# Side-chain replacements in a minibinder for an HTH hxlR-type protein

The target is an HTH hxlR-type domain-containing protein from the Bacteroidota/Chlorobiota group.

Target sequence: MKMRSHCPVNYALEHFGDKWSLLIIRDLMFKNKRHYNEFFEAEEKVSTSVLGSRLRSLEEAGIISKGEDGVKKSRIRYSLTRKGINLLPLMTELILWSNDFDVETATDEGFIKNVQEGKADYLANLEKKLIQEHLKE

Starting binder: SEIEVMLENSEQQVDGLENLEEQIGIPPPAGSAPAARRQLEIARRMTSPAEKRARLASLGAALERLLRIRVEQKRRLEQ

Folding the sequences together gives this model.
């Protein structure tokens, strides 16, 4: 992958600065979605061309991986990698920022409460859950 | 290559349609997942790169429409 610069902000933009990549990560990380049709079903209504391109780019970037479905081995199942799981603090801060400024926010109130009561502990527990579900299947 | 990307995209679309049909559990009105799988295999066997590219582009558009139809069908059943 050729990057415009190695500025760390640009590095992030080259990986997930489009409208779709972070939504796929959201679905894997917070919505227990693991399959192409589940990402396609999202309210934001991504096209199949864009979804295919974004999944391929995220895999090439080492943020996600694909493998066999544990229930039906012929189906493709997507997982966050360690690199992908390490985006959890960033995704959390994005959600908090959006919650502060969007009057119509769809943010889960339980998530906000848990973060407010103890962000570090809550995120550590979520990270353990993600490791178990995505890396230790 | 562009054709390899198109094949991968079509495989993902067919996988999604197969998954939706299994979840919904009733026959599709038209454009079933098994038929879509057969059409992808036909495209895979084509030898002319230009014809293959055109076929895959047409197939991709049709599969996106079928996926939208099945997503909406699933949404109605869940209401």
């Amino acid at each position: 992958m050729k990057m415009r610069s190695h500025c760390p902000v640009n590095y992030a933009l080259e990986h997930f600065g489009d409208k779709w990549s972070l939504l796929i990560i959201r679905d894997l990380m917070f919505k227990n979605k693991r399959h192409y049709n589940e990402f396609f079903e999202a309210e934001e209504k991504v096209s199949t061309s864009v979804l295919g391109s974004r999944l391929r780019s995220l895999e090439e970037a080492g943020i996600i991986s694909k493998g066999e479905d544990g229930v039906k081995k012929s189906r493709i199942r997507y997982s966050l990698t360690r690199k992908g799981i390490n985006l959890l603090p960033l995704m959390t801060e994005l959600i908090l920022w959006s919650n502060d400024f969007d009057v119509e926010t769809a943010t889960d109130e339980g998530f906000i409460k848990n973060v407010q009561e103890g962000k570090a502990d809550y995120l550590a527990n979520l990270e353990k859950k993600l490791i178990q579900e995505h890396l230790k299947e | 290559s562009e054709i390899e990307v198109m094949l991968e995209n079509s495989e993902q679309q067919v996988d999604g349609l197969e998954n939706l049909e299994e979840q919904i559990g009733i026959p599709p009105p038209a454009g079933s997942a098994p038929a879509a799988r057969r059409q992808l295999e036909i495209a895979r066997r084509m030898t002319s790169p230009a014809e293959k590219r055109a076929r895959l582009a047409s197939l991709g558009a049709a599969l996106e429409r079928l996926l939208r139809i099945r997503v909406e069908q699933k949404r109605r059943l869940e209401q």

None of these binders was made or tested, and all structures and binding effects are predictions.

## 1. What does E8F/Q13F do in the binder's first helix?

Predicted binding is weaker than for the starting design, which remains the baseline. Binder Glu8 forms salt bridges with target Arg56 and Lys66, and binder Gln13 hydrogen-bonds to target Thr48. Phenylalanine can do neither, which may explain the loss, though the mutant cannot be placed reliably on the target.

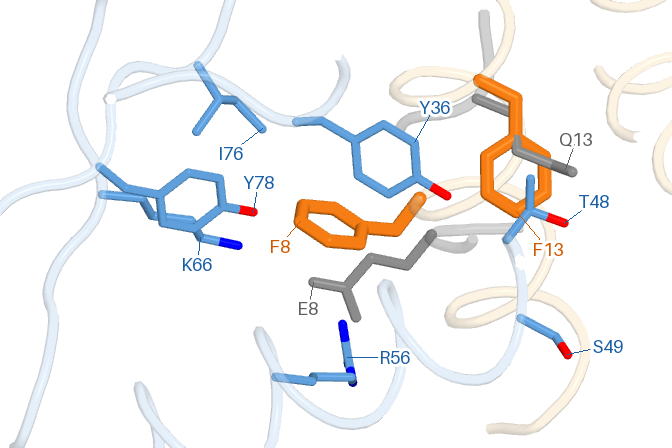
E8F/Q13F near target Thr48, Arg56 and Lys66, with old side chains in gray, new ones in orange and target residues in blue. Only one of the repeated predictions is pictured each time, with dashes for its possible hydrogen bonds; some don't hold up in repeat predictions, and the text doesn't count them.

## 2. How does Q12L/D15Q fare?

Computed binding goes up, and this mutant becomes the baseline. In helix 1, Leu12 gives up glutamine's hydrogen bond to target Tyr78 but still rests against target Tyr36. Gln15 hydrogen-bonds to the backbone of target Ser74 and Ile76, which the shorter aspartate only grazed, and binder Leu20 gains contact with target Glu41. Both a nonpolar partner for the tyrosine ring and a longer hydrogen-bond donor could contribute.

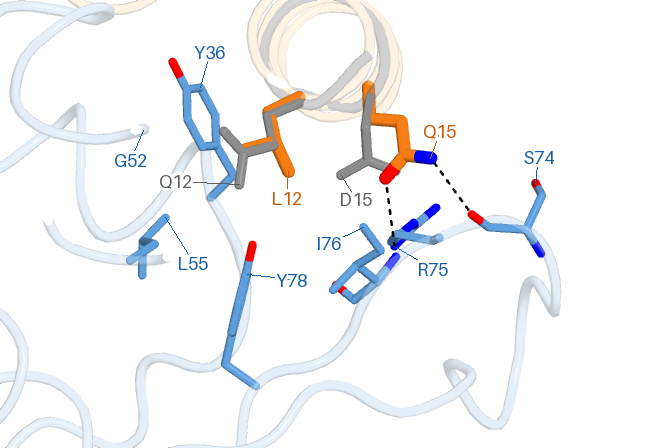
Q12L/D15Q with target Tyr36, Ser74, Ile76 and Tyr78.

## 3. What follows from V5E/Q23E?

Predicted binding is about the same, so the baseline stays. Both helix 1 positions previously made only glancing contact. Glu5 now forms a salt bridge with target Arg56, while Glu23 hydrogen-bonds to target Asn37 but sits near the like charge of target Glu41. Binder Asn19 also loses a hydrogen bond to target Arg75, so gains and losses may cancel.

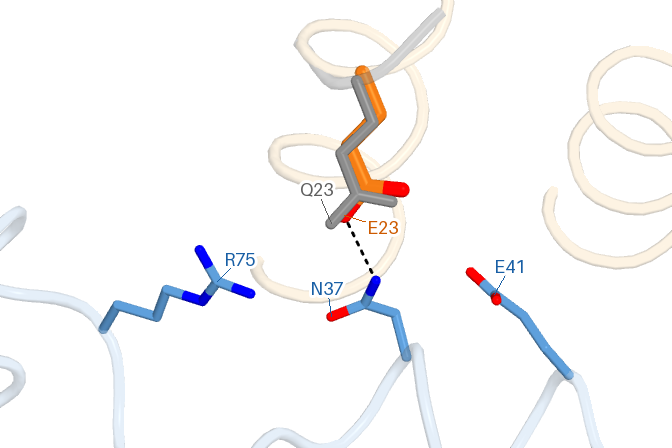
Q23E beside target Asn37, Glu41 and Arg75.

## 4. Does L17A make a difference?

Predicted binding is stronger, and L17A is carried forward. Neither leucine nor alanine at this helix 1 position keeps any lasting contact with the target, so the contacts do not explain the gain.

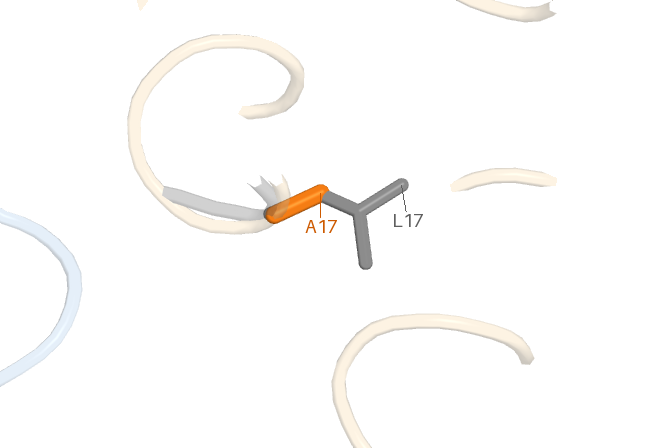
L17A, with no target residue near enough to be drawn.

## 5. What happens with L67Y/R68F in helix 3?

Computed binding goes down sharply, and the mutant has no dependable bound model. In the baseline, binder Leu67 and Arg68 both lie against target Phe40, and Arg68 also hydrogen-bonds to the backbone of target Lys45 and Val46. Two aromatic rings may crowd this patch, and a phenylalanine side chain cannot supply those bonds.

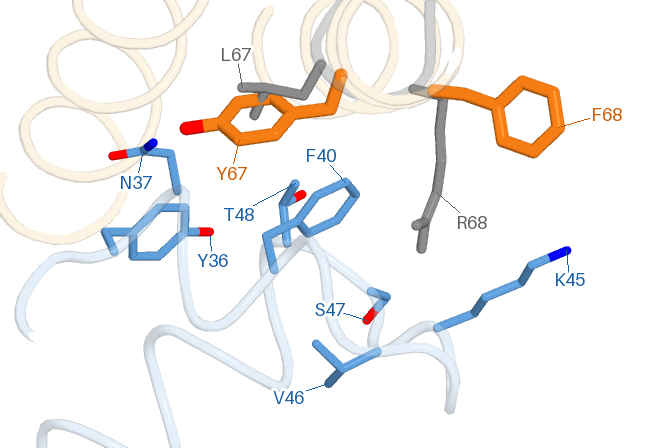
L67Y/R68F around target Phe40, Lys45 and Val46.

## 6. How does Q15L/N19S compare with the baseline?

Its predicted binding is much weaker. Leu15 touches target Ile76 but lacks glutamine's hydrogen bonds to the target backbone. Ser19 bonds to target Arg75, giving up asparagine's bond to target Asn37 and its packing against both residues. Binder Leu20 also leaves target Glu41. The lost polar contacts are a likely cause, though the two replacements cannot be judged separately.

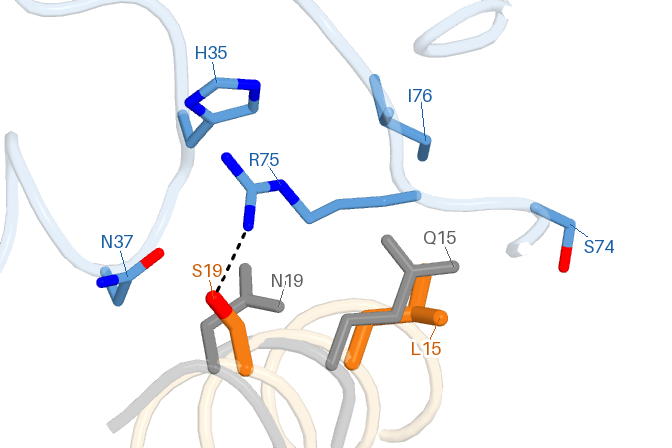
Q15L/N19S with target Asn37, Ser74, Arg75 and Ile76.

## 7. What is the effect of Q15I/V71L?

Computed binding falls a long way, and the mutant's position on the target is uncertain. Isoleucine, like leucine, has no side-chain amide to bond with the backbone of target Ser74 and Ile76. In helix 3, binder Val71 fits against target Phe40 and Glu41, where a longer leucine may add a cost of its own.

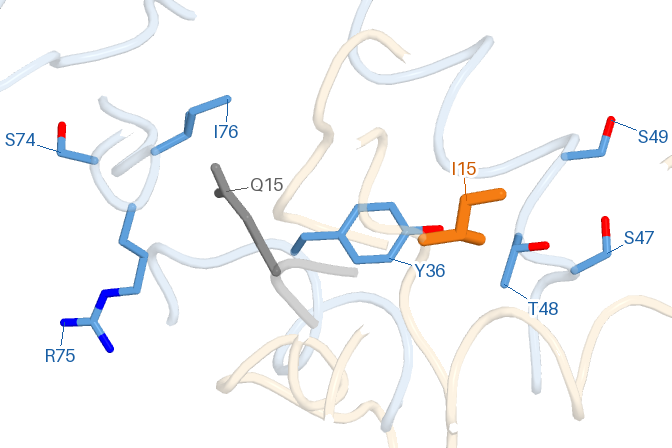
Q15I overlaid on the baseline's pose, near target Ser74, Arg75 and Ile76.

## 8. Where does Q23E/E64Y lead?

It leads to weaker predicted binding. Binder Glu23 again lies near target Glu41, where the neutral glutamine made little contact. In helix 3, Tyr64 leans on target Phe40 and Thr48 but loses glutamate's hydrogen bonds to Thr48, and binder Gln13 loses its bond there too. Charge repulsion, the ring's bulk or both may be responsible.

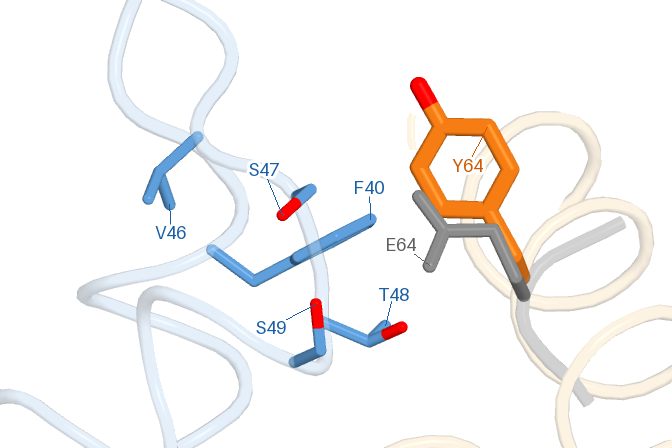
E64Y next to target Phe40, Ser47 and Thr48.

## 9. What does N19T/E64N change?

Computed binding goes down. Thr19 stays against target Asn37 and Arg75, but its hydrogen bond goes to Arg75 instead of Asn37. Asn64 still bonds to the side chain of target Thr48, while losing that residue's backbone and the contact with target Ser47. The missing Asn37 bond, shared with Q15L/N19S, is a plausible contributor.

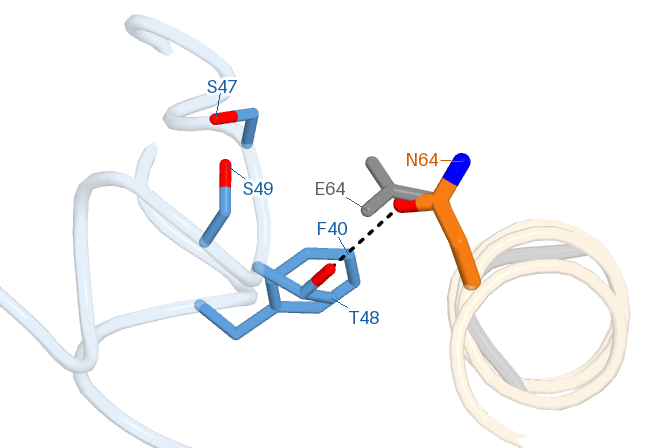
E64N with target Ser47, Thr48 and Ser49.

## 10. How does the binder respond to L12R/N19L?

Predicted binding is far weaker, and no trustworthy bound arrangement emerges. Arg12 brings a charge to where leucine met the ring of target Tyr36, while Leu19 removes the amide that bonded to target Asn37. Either mismatch could account for the result.

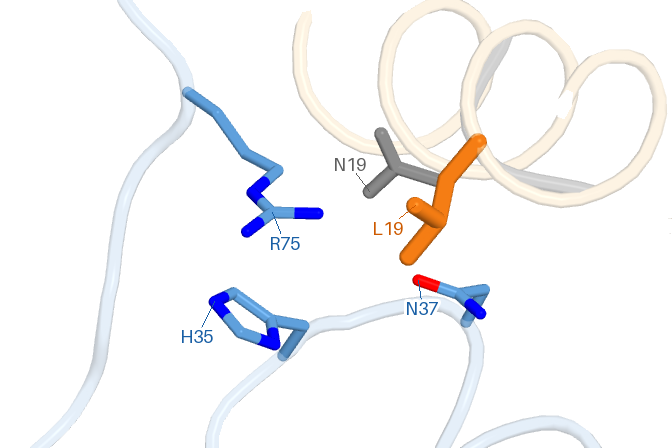
N19L superimposed on the baseline's pose, beside target His35, Asn37 and Arg75.

## 11. What about E64S alone?

Computed binding hardly moves, and the baseline keeps Glu64. Serine only brushes target Thr48, without glutamate's hydrogen bonds. Binder Gln13 also loses its bond to Thr48, and binder Arg68 lets go of target Lys45. These contacts therefore seem dispensable, which suggests that mutants 8 and 9 suffer from something beyond the loss of glutamate.

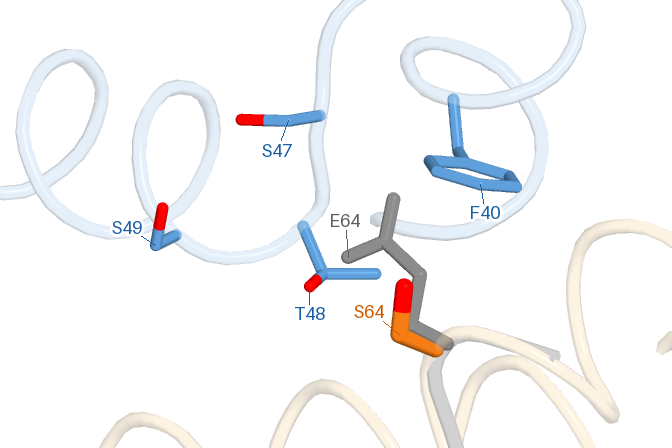
E64S near target Phe40, Ser47 and Thr48.

## 12. What comes of Q15F/R68L?

Predicted binding is much weaker, with no reliable model of the complex. Both replacements remove side chains that donate hydrogen bonds to the target backbone: binder Gln15 to Ser74 and Ile76, and binder Arg68 to Lys45 and Val46. Leucine, isoleucine and phenylalanine at position 15 all accompany large losses, which points to Gln15, although each comes with another replacement.

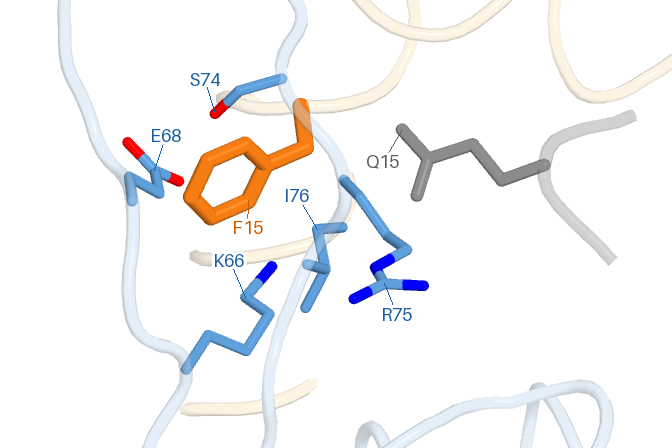
Q15F placed on the baseline's pose, with target Ser74, Arg75 and Ile76.

## 13. How does N9D/A35E turn out?

Computed binding goes up, and both replacements join the baseline. In helix 1, Asp9 turns asparagine's hydrogen bond with target Arg56 into a salt bridge. Binder Leu12 gains packing against target Ile76 and Tyr78, while binder Gln13 and Glu64 each lose a hydrogen bond to target Thr48. Binder position 35, in helix 2, has no persistent target contact before or after, so the new charge pair is the likelier, though unproven, cause.

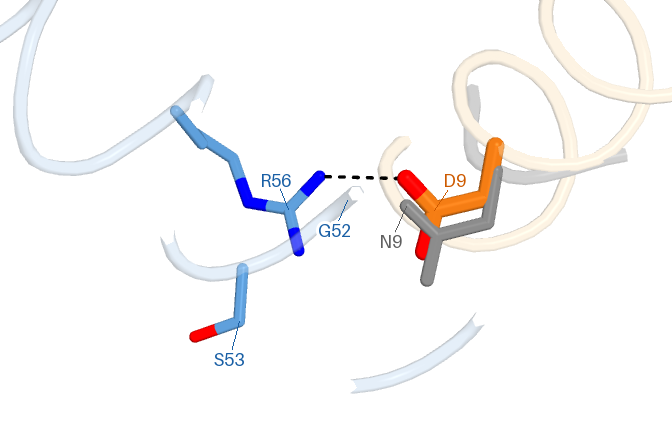
N9D facing target Gly52, Ser53 and Arg56.

## 14. What does D9E/N19W do?

It makes predicted binding weaker. Glu9 keeps the salt bridge with target Arg56 and adds contact with target Gly52. Trp19 spreads over target His35, Asn37 and Arg75, but loses asparagine's hydrogen bonds to the latter two. The broader contact apparently does not make up for those bonds, though the longer acid at position 9 may also matter.

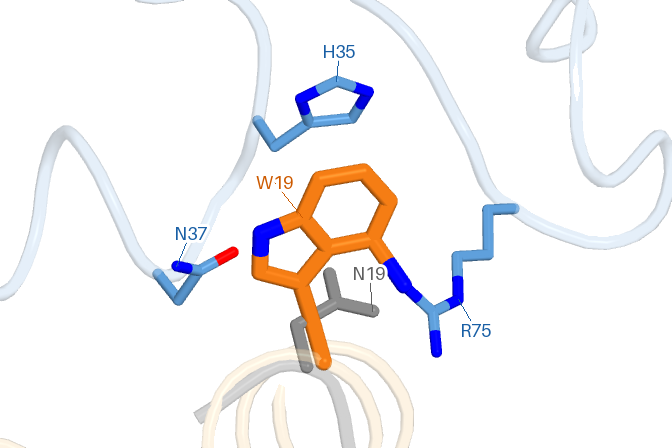
N19W alongside target His35, Asn37 and Arg75.

## 15. What is the result of G16S/E22L in helix 1?

Computed binding drops steeply. Where glycine made almost no contact, Ser16 presses on target Asn37 and bonds to its backbone. Leu22 loses glutamate's salt bridge with target Lys72. Nearby, binder Leu12 leaves target Tyr78, and binder Gln15 and Asn19 lose their bonds to target Ile76 and Asn37, respectively. A side chain at position 16 may nudge the helix out of place, but the lost charge pair could matter as much.

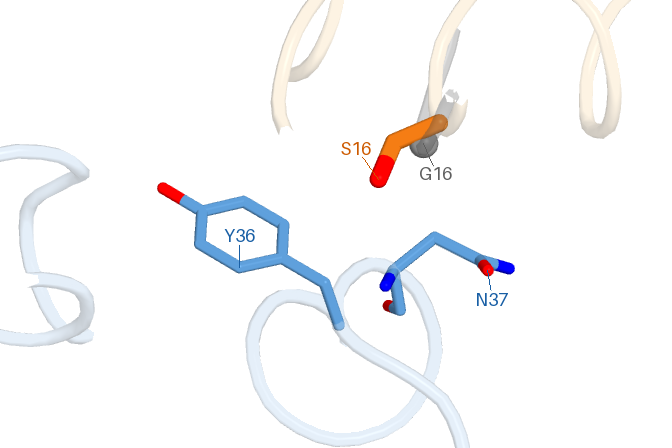
G16S beside target Tyr36 and Asn37.

## 16. How does D9T/L67M perform?

Predicted binding is far weaker. Thr9 scarcely reaches target Arg56, so the salt bridge disappears. Met67 keeps leucine's contact with target Phe40 and extends to target Tyr36 and Asn37. Binder Glu8 gains a salt bridge with target Lys66, and binder Gln13 and Glu64 regain bonds to target Thr48. These additions seem unable to offset the missing Arg56 pairing, a poorer fit of methionine, or both.

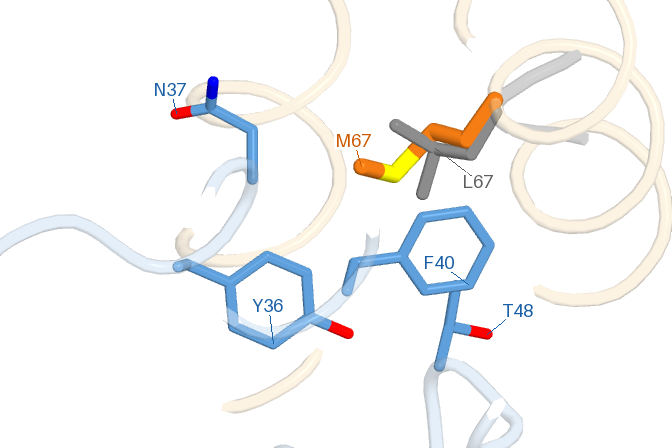
L67M among target Tyr36, Asn37, Phe40 and Thr48.

## 17. What happens with L12K/L20A?

Computed binding goes down heavily, leaving no convincing bound structure. In the baseline's first helix, Leu12 nestles among target Tyr36, Ile76 and Tyr78, and Leu20 covers target Asn37 and Glu41. Lysine, like arginine earlier, probably suits the largely nonpolar site poorly, while the small alanine would give up much of Leu20's packing.

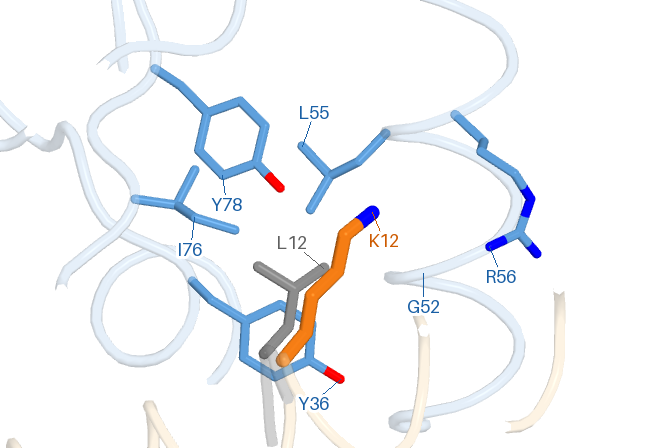
L12K with target Tyr36, Arg56, Ile76 and Tyr78.

## 18. What does L67W do on its own?

Predicted binding becomes much weaker, and this single replacement is responsible. Binder Leu67 sits against target Phe40, whereas the tryptophan mutant cannot be positioned with confidence. The likely reason is limited room, which also fits the large losses in mutants carrying tyrosine or the longer methionine here.

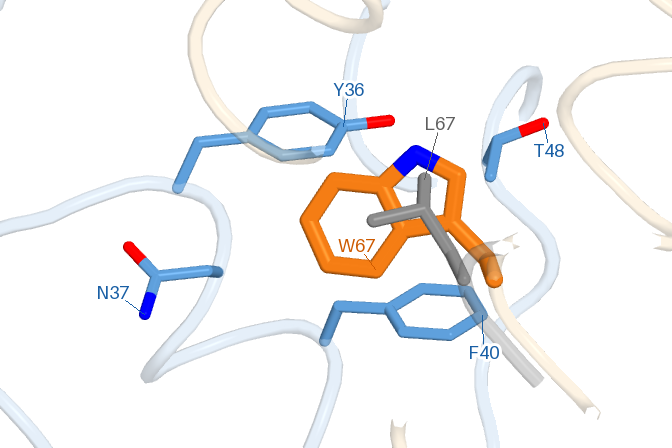
L67W near target Tyr36, Asn37, Phe40 and Thr48.

## 19. Does reversing a charge with R68E matter?

Computed binding is essentially unchanged, and the baseline retains Arg68. Binder Glu68 still lies against target Phe40 but loses the contacts with target Lys45 and Val46. Binder Glu64 trades packing against target Ser47 for a bond to the backbone of target Thr48. Arginine's hydrogen bonds thus appear optional, shifting suspicion in mutants 5 and 12 toward L67Y and Q15F.

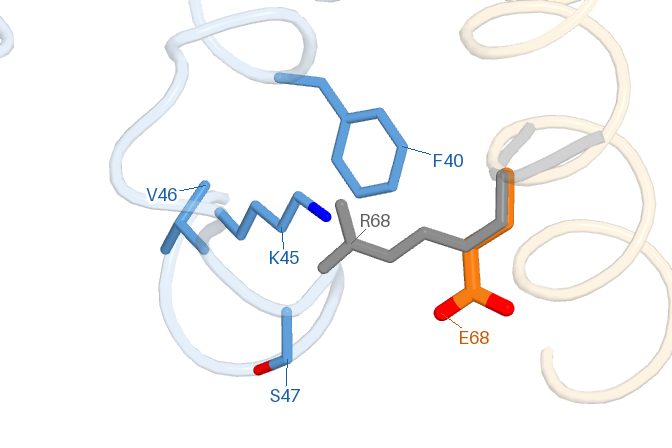
R68E with target Phe40, Lys45 and Val46.

## Which design comes out best?

The best design carries Q12L/D15Q, L17A and N9D/A35E, and its predicted binding is far stronger than that of the starting binder.

Final binder: SEIEVMLEDSELQVQGAENLEEQIGIPPPAGSAPEARRQLEIARRMTSPAEKRARLASLGAALERLLRIRVEQKRRLEQ

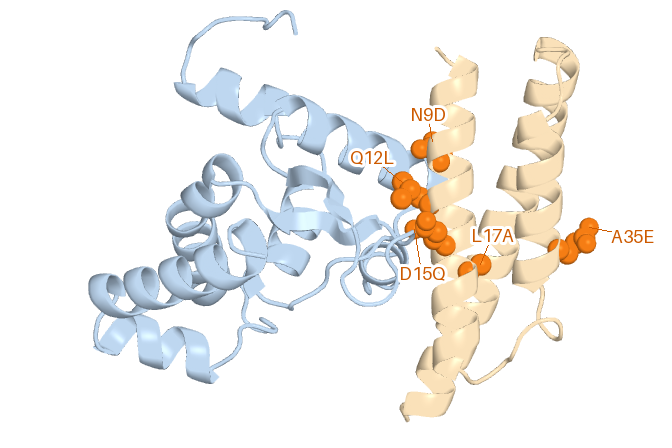
The final complex, with the target in pale blue, the binder in pale orange and side chains that differ from the start as orange spheres.

## What does this target want from a binder?

Along helix 1, the predictions favor a short acid, Asp9, opposite target Arg56, and a nonpolar Leu12 among target Tyr36, Ile76 and Tyr78. They favor amides further along: Gln15 for the backbone of target Ser74 and Ile76, and Asn19 for target Asn37 and Arg75. The best design also keeps the tiny Gly16 near target Asn37, Leu20 against target Asn37 and Glu41, and Glu22 paired with target Lys72. These preferences are inferred from paired replacements. Binder Ala17 is favored over leucine on its own, for no reason evident in the contacts.

In helix 3, the predictions favor modest aliphatic side chains, Leu67 and Val71, against target Phe40. Binder positions 64 and 68 are more forgiving, accepting serine and glutamate, respectively.

The clearest thing to avoid is a bulky ring at binder position 67. The predictions also argue against a positive charge at 12, a hydrophobic side chain at 15, and giving up the acid at 9 or the hydrogen bond from 19 to target Asn37.